# Design review: an antibody Fv against the UvrC GIY-YIG domain

The target was the GIY-YIG domain of UvrABC system protein C, a DNA repair nuclease, from Desulfatibacillum aliphaticivorans.

Target sequence: NGPGVYLMKDESGEIIYVGKARSLKKRVSSYFLEKPNRDLKTGILVKKIASFDAILVTTEKEALILEANLIRKHKPRYNI

Starting Fv: VH: QVQLQESGPGLVKPSQTLSLTCSFSGFSSSLGIGMAGWIRQPSGKGLEWLAYITLDDTKYYNPSLKSRLTISKDTSKNQVSLKITSVTAADTAVYFCARLRPRLFDYWGQGTLVTVSS VL: DIQMTQSTSSLSASVGDRVTITCRASQRISDYVAWYQQKPGKAVKLLIYYADNLRSGVPSRFSGSGSGTDYTLTISSLQQEDFATYFCQQGYSLPYTFGQGTKLEIK

The two are predicted to dock like this:
């Protein structure tokens, strides 16, 4: 459990969101809380998630760079 | 393809502890077995959610049974387990394990029948 | 706890029929509804997630609709393999709860 990038995928397997975390397990688990997130954008995103994947890296700086590269490459629907 | 298989004792006497194991296979996620839960169904009746466990080992329990339930996972064995203490005839049911995705369960096992009888 | 009510426990229909199964929540649940199909001795199958999204691999004759407290599952042209019990589930808040089920039987 360490820093890295997580990839949210929809039913078709398309990457719909890319995020970074200092602790991947903790960040992914935050999407399973007792009640849904009140933030509208997060609520819409959560309804589309079918699965998660992850890429571990060594440092938080590497996670930031990888996140930026994957966002540029995949242009996920729910990232800016 | 993800597959789930429940394993349980079949018959348990009242007041004893019911232990169930769910084995996962066929997943390819780098996050391992991920997150799973347990649902039960008494004969001819509806489904009752019991518990789920998340990737970081946070555990959520149905409040109606929470003092009697313990959910755990063993990532090295690709297993999720449930224990129910102090069982009664009301705990007789088919028990399902299922893979958790946000706010629902997308893959289920076939279920295993547990009968509580003296 | 949020109660999910399926007012019809059993429904008879013929192959080719259009079938609608309804589910009512005891409070508004913001489309956090899943629909499942159960056959005896078989793994339960997810059909519809978040009220109206069809799960990959589920035939297009299945659809979901609804909002607020009232949700429906529709089978547009019933097939032999669709005879099963159907459950709704709310995922808005814990504990997750299910409807009592609607058994769809061949006429």
């Amino acid at each position: 459990n360490g820093p890295g990038v997580y990839l949210m995928k929809d039913e078709s397997g398309e990457i719909i969101y890319v995020g970074k975390a200092r602790s991947l397990k903790k960040r992914v688990s935050s999407y399973f809380l007792e009640k849904p997130n009140r933030d509208l954008k997060t609520g819409i995103l959560v309804k589309k998630i079918a699965s998660f994947d992850a890429i571990l890296v060594t440092t938080e700086k590497e996670a930031l760079i990888l996140e930026a590269n994957l966002i540029r490459k995949h242009k996920p629907r729910y990232n800016i | 393809q993800v597959q789930l298989q429940e394993s349980g004792p079949g018959l348990v006497k009242p007041s004893q502890t019911l232990s169930l194991t769910c084995s996962f296979s066929g997943f390819s996620s780098s996050l391992g077995i991920g997150m799973a839960g347990w649902i039960r169904q008494p004969s001819g009746k509806g489904l009752e959610w019991l518990a789920y466990i998340t990737l970081d080992d946070t555990k959520y329990y149905n409040p109606s049974l929470k003092s009697r339930l313990t959910i755990s996972k063993d990532t090295s064995k690709n297993q999720v387990s449930l224990k129910i203490t102090s069982v009664t005839a009301a705990d007789t049911a088919v028990y399902f394990c299922a893979r958790l995705r946000p706010r629902l369960f997308d893959y289920w096992g076939q279920g295993t029948l547990v009968t509580v009888s003296s | 706890d949020i109660q999910m009510t399926q007012s019809t426990s059993s429904l008879s229909a013929s192959v080719g029929d259009r079938v609608t199964i309804t589910c009512r929540a005891s409070q508004r649940i913001s489309d956090y509804v899943a629909w499942y199909q159960q056959k005896p001795g078989k793994a339960v199958k997810l059909l519809i997630y978040y009220a109206d999204n069809l799960r990959s691999g589920v035939p297009s004759r299945f659809s979901g609709s609804g909002s607020g407290t009232d949700y429906t599952l529709t089978i547009s042209s019933l097939q032999q393999e669709d005879f099963a019990t159907y459950f709704c589930q709310q995922g808005y808040s814990l504990p997750y709860t299910f409807g009592q089920g609607t058994k769809l039987e061949i006429k």

The site spanned the target helix from L24 to F32, the following loop, the stretch from V46 to A54, and E11. Below, binder residues are labelled heavy or light, and unlabelled residues belong to the target. Numbering is sequential along each chain.

All structures and binding effects described here were computed, and none was measured. A script chose the replacements, and each mutant was built on and compared with the running best.

## Mutant 1

Heavy M35A and heavy T54L altered residues lying against F32, the threonine also touching S29. Light L94G removed a side chain resting on E34.

The trio was predicted to be tolerated without benefit and was not kept. Both heavy positions retained their partners, while the glycine only grazed E34. F32 apparently accepted neighbours of different sizes, though opposing effects may have cancelled.

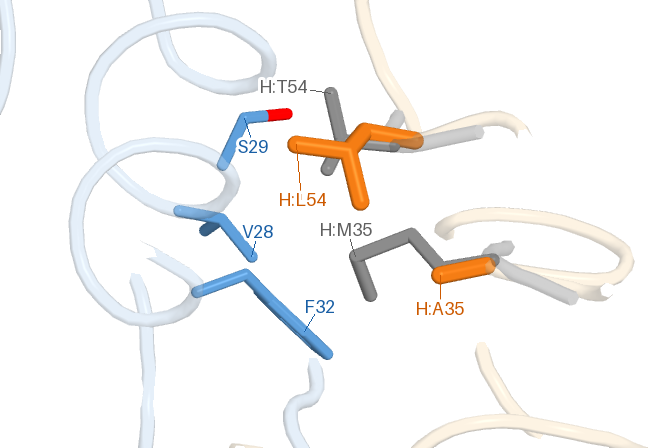
Heavy T54L and heavy M35A near V28, S29 and F32, with old side chains gray, new ones orange and target residues blue. Here and below, any dashes link polar atoms that lie close in one sampled model; only those that persist from model to model count as bonds in the text.

## Mutant 2

Heavy Y60K replaced a tyrosine that skimmed F32, L33 and E34. Heavy R103G removed an arginine that hydrogen-bonded to the L33 backbone and lay along K35 and P36.

The modelled interaction got weaker. Neither new residue held a steady contact, and losing the arginine's reach to the target loop plausibly contributed.

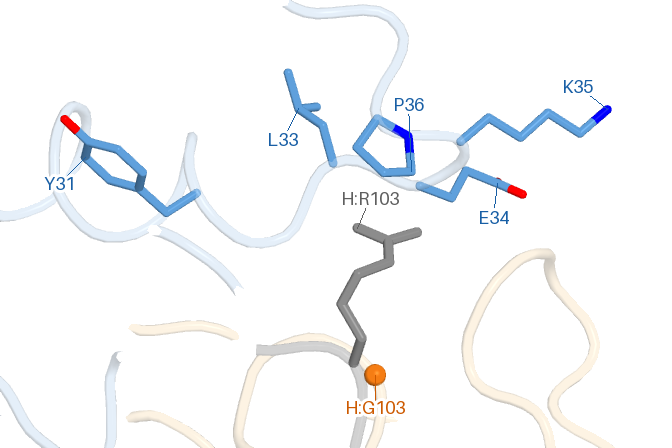
Heavy R103G beside target L33, E34, K35 and P36.

## Mutant 3

Heavy P102I changed a CDR-H3 proline seated against F32 and I49, and light S93K changed a serine touching K35.

A large predicted loss followed. Isoleucine added contacts with V46 and F52, while the lysine only brushed E34. The proline's backbone constraint may have mattered more than extra packing, or a positive charge near K35 may have been unfavorable.

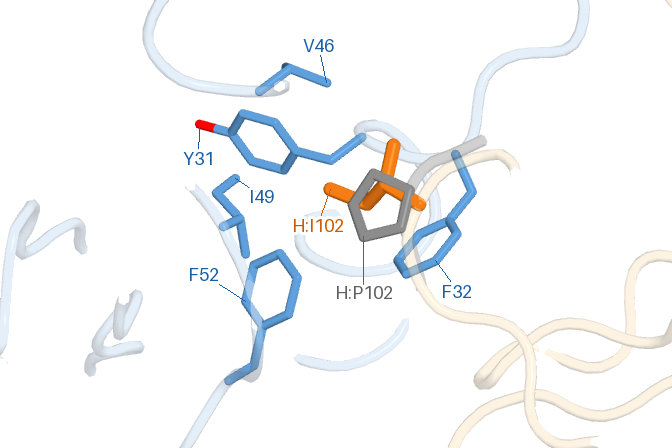
Heavy P102I among target F32, V46, I49 and F52.

## Mutant 4

Heavy L31Y enlarged a leucine touching F52 and A54, and heavy R103Y replaced the arginine along L33, K35 and P36. Heavy T58V and heavy L104Y involved positions without steady contacts.

This mutant was far inferior by the score. It could not be placed reliably on the target, so crowding by the added rings remained a conjecture.

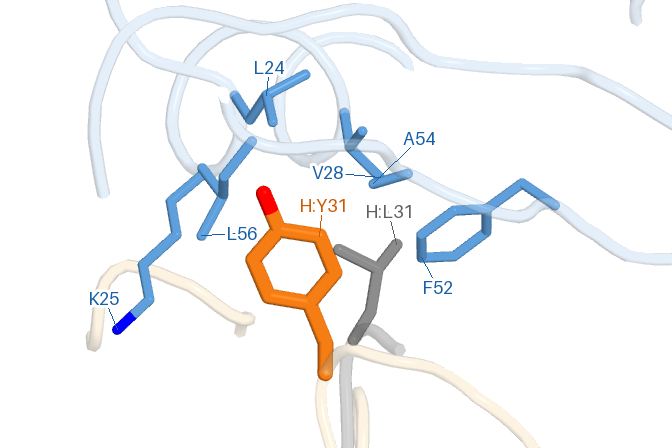
Heavy L31Y with target L24, V28, F52 and A54.

## Mutant 5

Heavy T54H and heavy L55R changed residues covering K25, V28, S29 and F32. Heavy R101M replaced an arginine that formed a salt bridge with E11, bonded to the I49 backbone and touched A50. Heavy D106W enlarged a residue just reaching A50.

The combination was predicted to be severely damaging, and no dependable binding geometry emerged. Methionine cannot form a salt bridge, and an arginine near K25 could have been repelled, but neither cause was isolated.

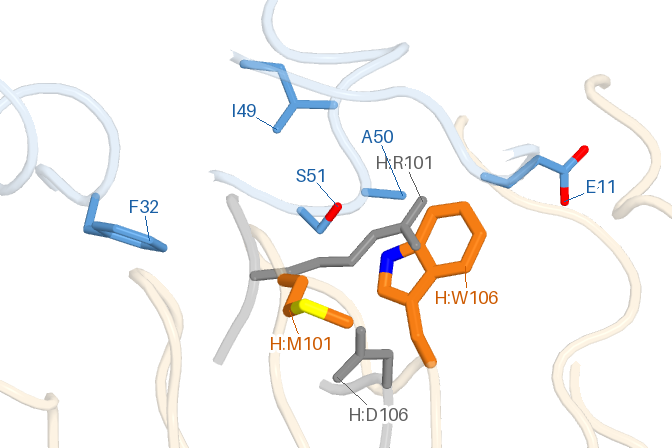
Heavy R101M and heavy D106W near target E11, I49 and A50.

## Mutant 6

Heavy R101I and heavy R103I replaced the arginines that engaged E11, I49 and L33. Heavy Y60W enlarged a ring at the edge of F32 to E34, and light Y50W enlarged one against K47.

The modelled interaction became much weaker, and the Fv's position was uncertain. Isoleucine side chains cannot reproduce the arginines' polar bonds, which was probably part of the cost.

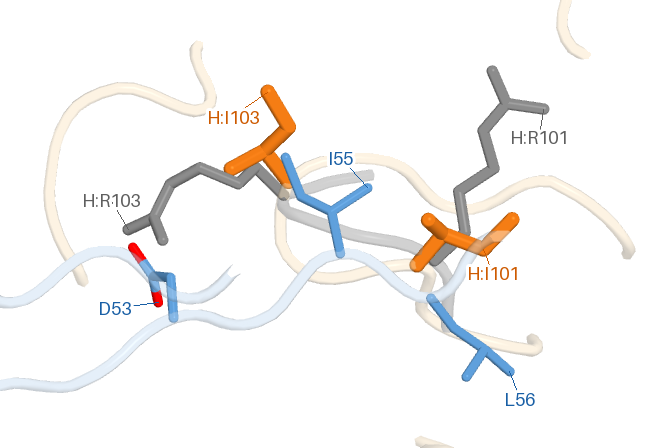
Heavy R101I and heavy R103I with target D53, I55 and L56, the old binder overlaid on the new pose.

## Mutant 7

Heavy P102F put an aromatic ring where proline met F32 and I49. Light R55H replaced an arginine in marginal contact with E11.

The predicted loss was large, with no trustworthy placement from which to read contacts. As in mutant 3, a bulkier residue lacking proline's constraint may have disturbed CDR-H3.

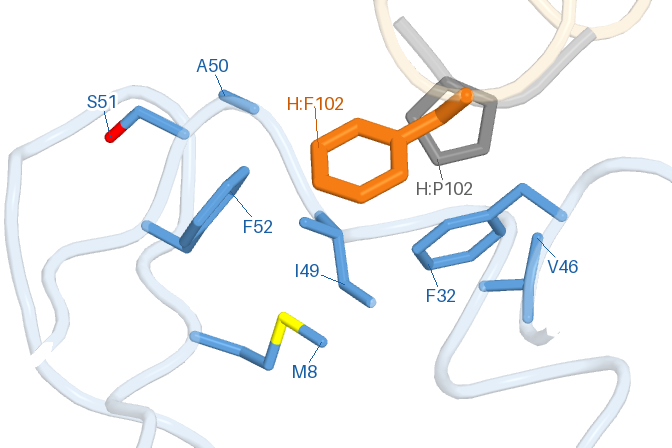
Heavy P102F with target F32, V46, I49 and F52.

## Mutant 8

Heavy T54L returned at the position touching S29 and F32. Light N53T replaced a hydrogen-bond partner of K48, and light L94N changed the leucine against E34.

The mutant was superior by the score and became the running best. Heavy L54 covered S29 and F32, light N94 bonded to E34 through its backbone, and light T53 lost K48. Leucine may have suited the F32 ring better, but it had brought no net gain in mutant 1, so the accompanying replacements seemed to matter.

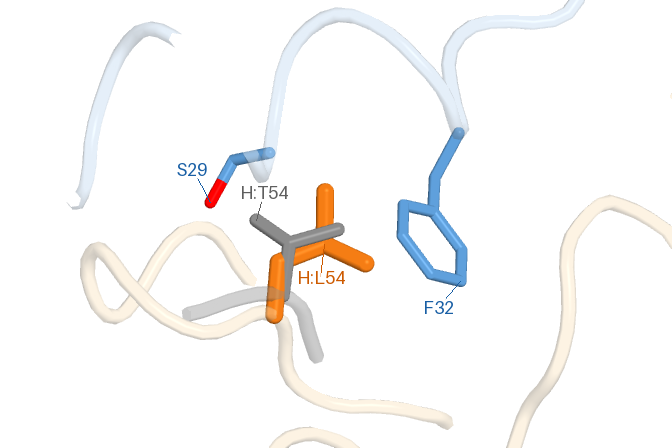
Heavy T54L against target S29 and F32.

## Mutant 9

Heavy S30T altered a serine bonded to D53 and the A54 backbone, and heavy M35A shortened a neighbour of F32. The reversion light T53N and light Y96L changed residues with no steady contact.

The modelled interaction got stronger, and all four were carried forward. Heavy T30 kept only the A54 bond, heavy A35 still met F32, and light N53 regained K48. Heavy L55 now touched F32, and heavy R103 bonded to its backbone. Smaller side chains may have let the loops settle around that residue.

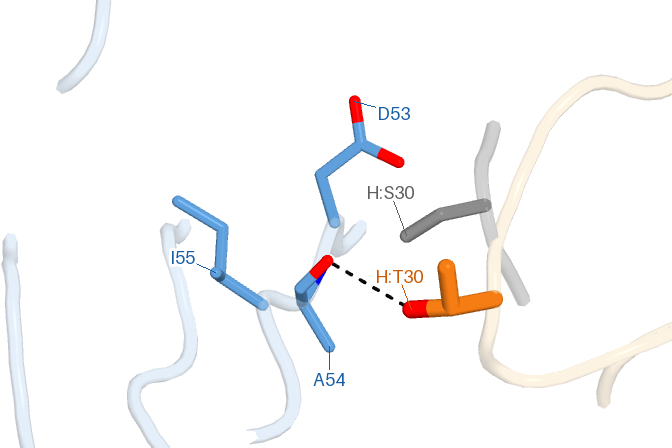
Heavy S30T beside target D53, A54 and I55.

## Mutant 10

Heavy L54G removed the side chain covering S29 and F32. Light Y50W and light N94Y enlarged residues contacting K47 and E34, respectively.

Together they were predicted to be damaging. Glycine scarcely reached S29, tryptophan stayed on K47, and the new tyrosine engaged L33 and the F32 backbone. Those additions possibly failed to repay the lost leucine packing.

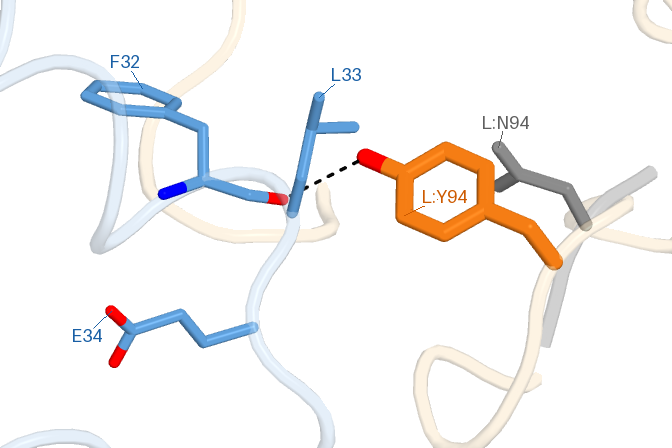
Light N94Y near target F32, L33 and E34.

## Mutant 11

Light N53T again replaced the partner of K48, and light S93T altered a serine grazing E34. Heavy K59T and light D52S fell at positions lacking steady contacts.

Predicted binding was essentially unchanged, and the running best stood. Light T93 gained a hydrogen bond to E34 while the K48 bond disappeared, perhaps an even trade.

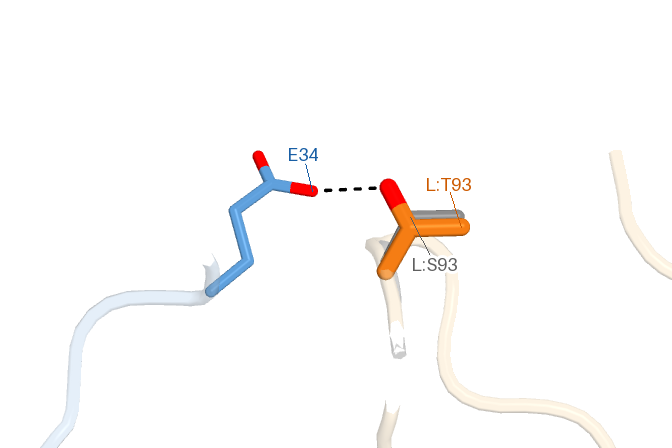
Light S93T next to target E34.

## Mutant 12

Heavy D56S replaced an aspartate that lay against K25 and K26 and hydrogen-bonded to S29. Heavy L100V shortened a leucine on F32.

The pair produced a large predicted loss. Serine kept the S29 bonds but left both lysines, valine still touched F32, and heavy L55 and heavy R103 lost contacts with that helix. Removing negative charge beside the lysines, loosening the fit around F32, or both could have been responsible.

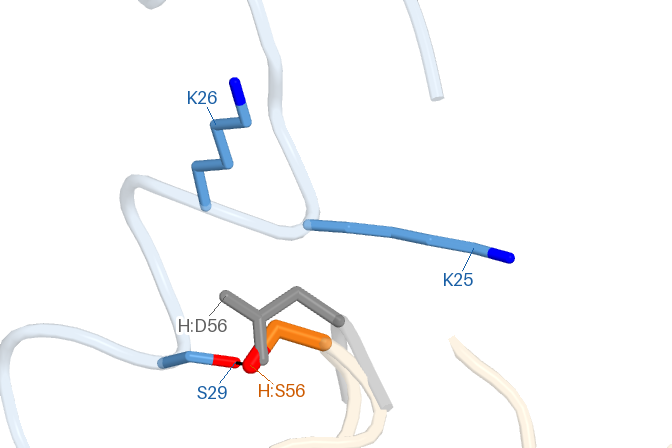
Heavy D56S with target K25, K26 and S29.

## Mutant 13

Light N53T and light S93T revisited the residues beside K48 and E34. Light L96Y restored the starting tyrosine where leucine had no steady contact.

The result was inferior by the score. Light T93 bonded to E34, light T53 gave up K48, and light Y96 brushed F32, from which heavy L55 and heavy R103 withdrew. Since both threonines had been tolerated in mutant 11, interference by the tyrosine was the likeliest explanation.

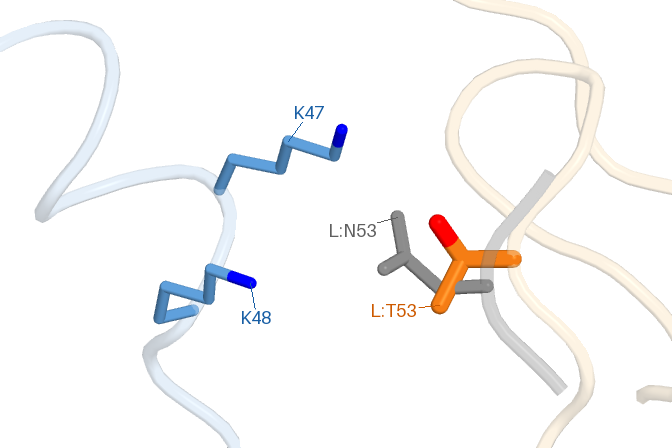
Light N53T near target K47 and K48.

## Mutant 14

Light S93T, at the fringe of E34, was combined with heavy K59T, heavy F105Y and light P95A, where the old residues had no steady target partners.

The set was predicted to be neutral and was not adopted. Light T93 rested against E34 and the other three stayed out of contact, suggesting that this closer approach offered little.

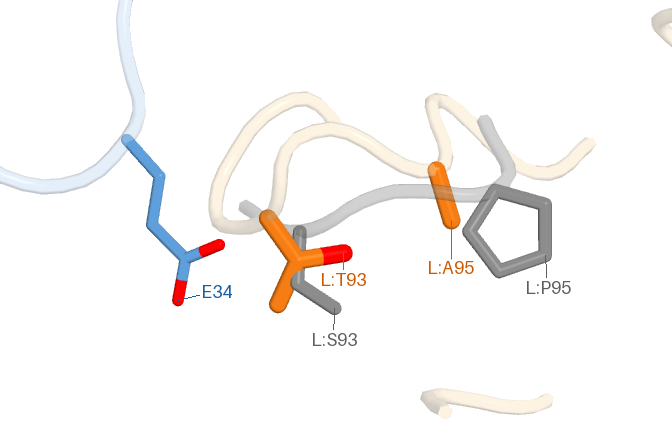
Light S93T and light P95A with target E34.

## Mutant 15

Heavy G34P replaced a CDR-H1 glycine without steady contacts. Light S30D changed a serine whose backbone bonded to K47.

A slight predicted gain made this the running best. Aspartate kept the backbone bond and added a salt bridge to K47. Proline made no steady contact, but heavy L31 reached L24, and light R55 paired with E11. Either charge pairing or a stiffer CDR-H1 could have helped.

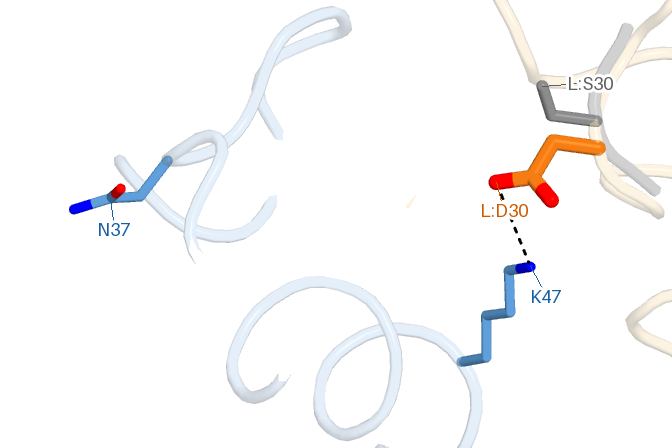
Light S30D beside target N37 and K47.

## Mutant 16

Heavy Y60F took the hydroxyl from a ring now resting on L33. Heavy L104G and light G91S changed residues that did not steadily touch the target.

The modelled interaction weakened. Phenylalanine retained L33 and the other two stayed out of contact, so their own contacts did not explain the result. Losses elsewhere at V28, S29 and F32 suggested an indirect shift of the loops.

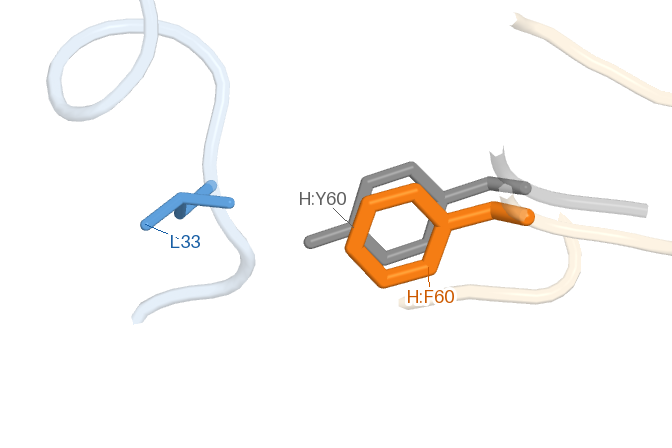
Heavy Y60F against target L33.

## Mutant 17

Heavy R101M replaced the arginine engaging E11, I49 and A50. Light Y50W enlarged the ring on K47, and light S93H changed the serine near E34.

These replacements were predicted to be damaging. Methionine lay against S51 and F52, tryptophan kept K47, and histidine touched K35. The new packing probably could not replace the arginine's polar bonds, although every mutant carrying light Y50W had also lost ground.

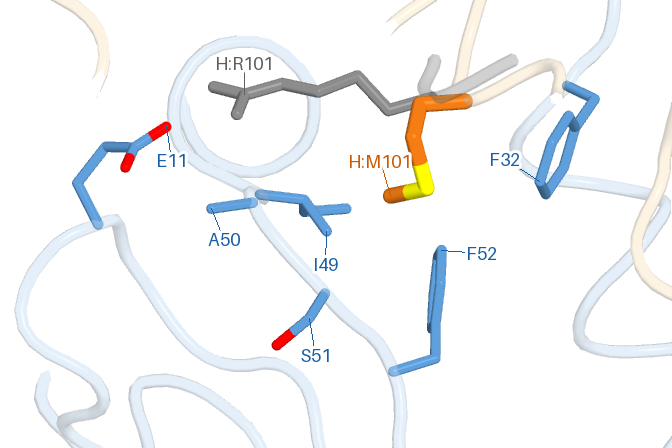
Heavy R101M among target E11, I49, A50, S51 and F52.

## The resulting design and what the target wants

Mutant 15 was the overall best, far superior to the start by the score, with a confidently predicted interface. It carried heavy S30T, G34P, M35A and T54L, and light S30D, L94N and Y96L.

Final Fv: VH: QVQLQESGPGLVKPSQTLSLTCSFSGFSSTLGIPAAGWIRQPSGKGLEWLAYILLDDTKYYNPSLKSRLTISKDTSKNQVSLKITSVTAADTAVYFCARLRPRLFDYWGQGTLVTVSS VL: DIQMTQSTSSLSASVGDRVTITCRASQRIDDYVAWYQQKPGKAVKLLIYYADNLRSGVPSRFSGSGSGTDYTLTISSLQQEDFATYFCQQGYSNPLTFGQGTKLEIK

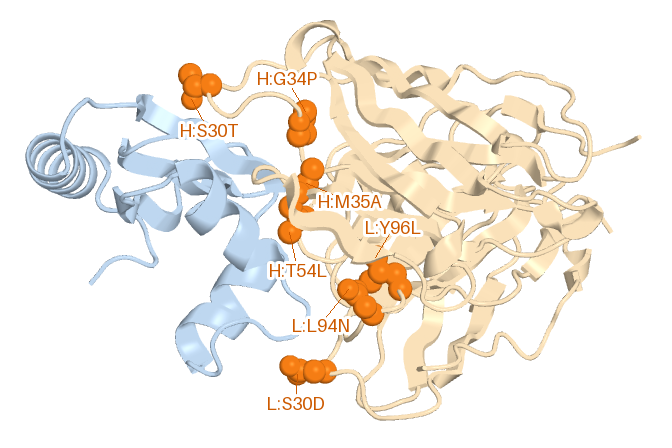
The final complex, with the target pale blue, the binder pale orange and side chains differing from the start as orange spheres.

The predictions favored a close nonpolar enclosure of F32, built from alanine at heavy 35, leucines at heavy 54, 55 and 100, and proline at heavy 102. Heavy L31 extended that surface to L24, V28 and A54. Leucine at light 96 appeared to leave more room for the enclosure than tyrosine did.

Around this centre, they favored complementary charges: heavy D56 beside K25 and K26, light D30 at K47, and heavy R101 and light R55 at E11. Heavy R103 bonded to the F32 backbone, light N94 met E34, and tyrosines at light 32 and 50 lay against K47.

The predictions argued against replacing either heavy R101 or heavy R103, enlarging heavy P102 or light Y50, trimming heavy D56 together with heavy L100, and placing glycine at heavy 54 or 104. Every mutant combined several replacements, so these preferences for individual positions remained inferences.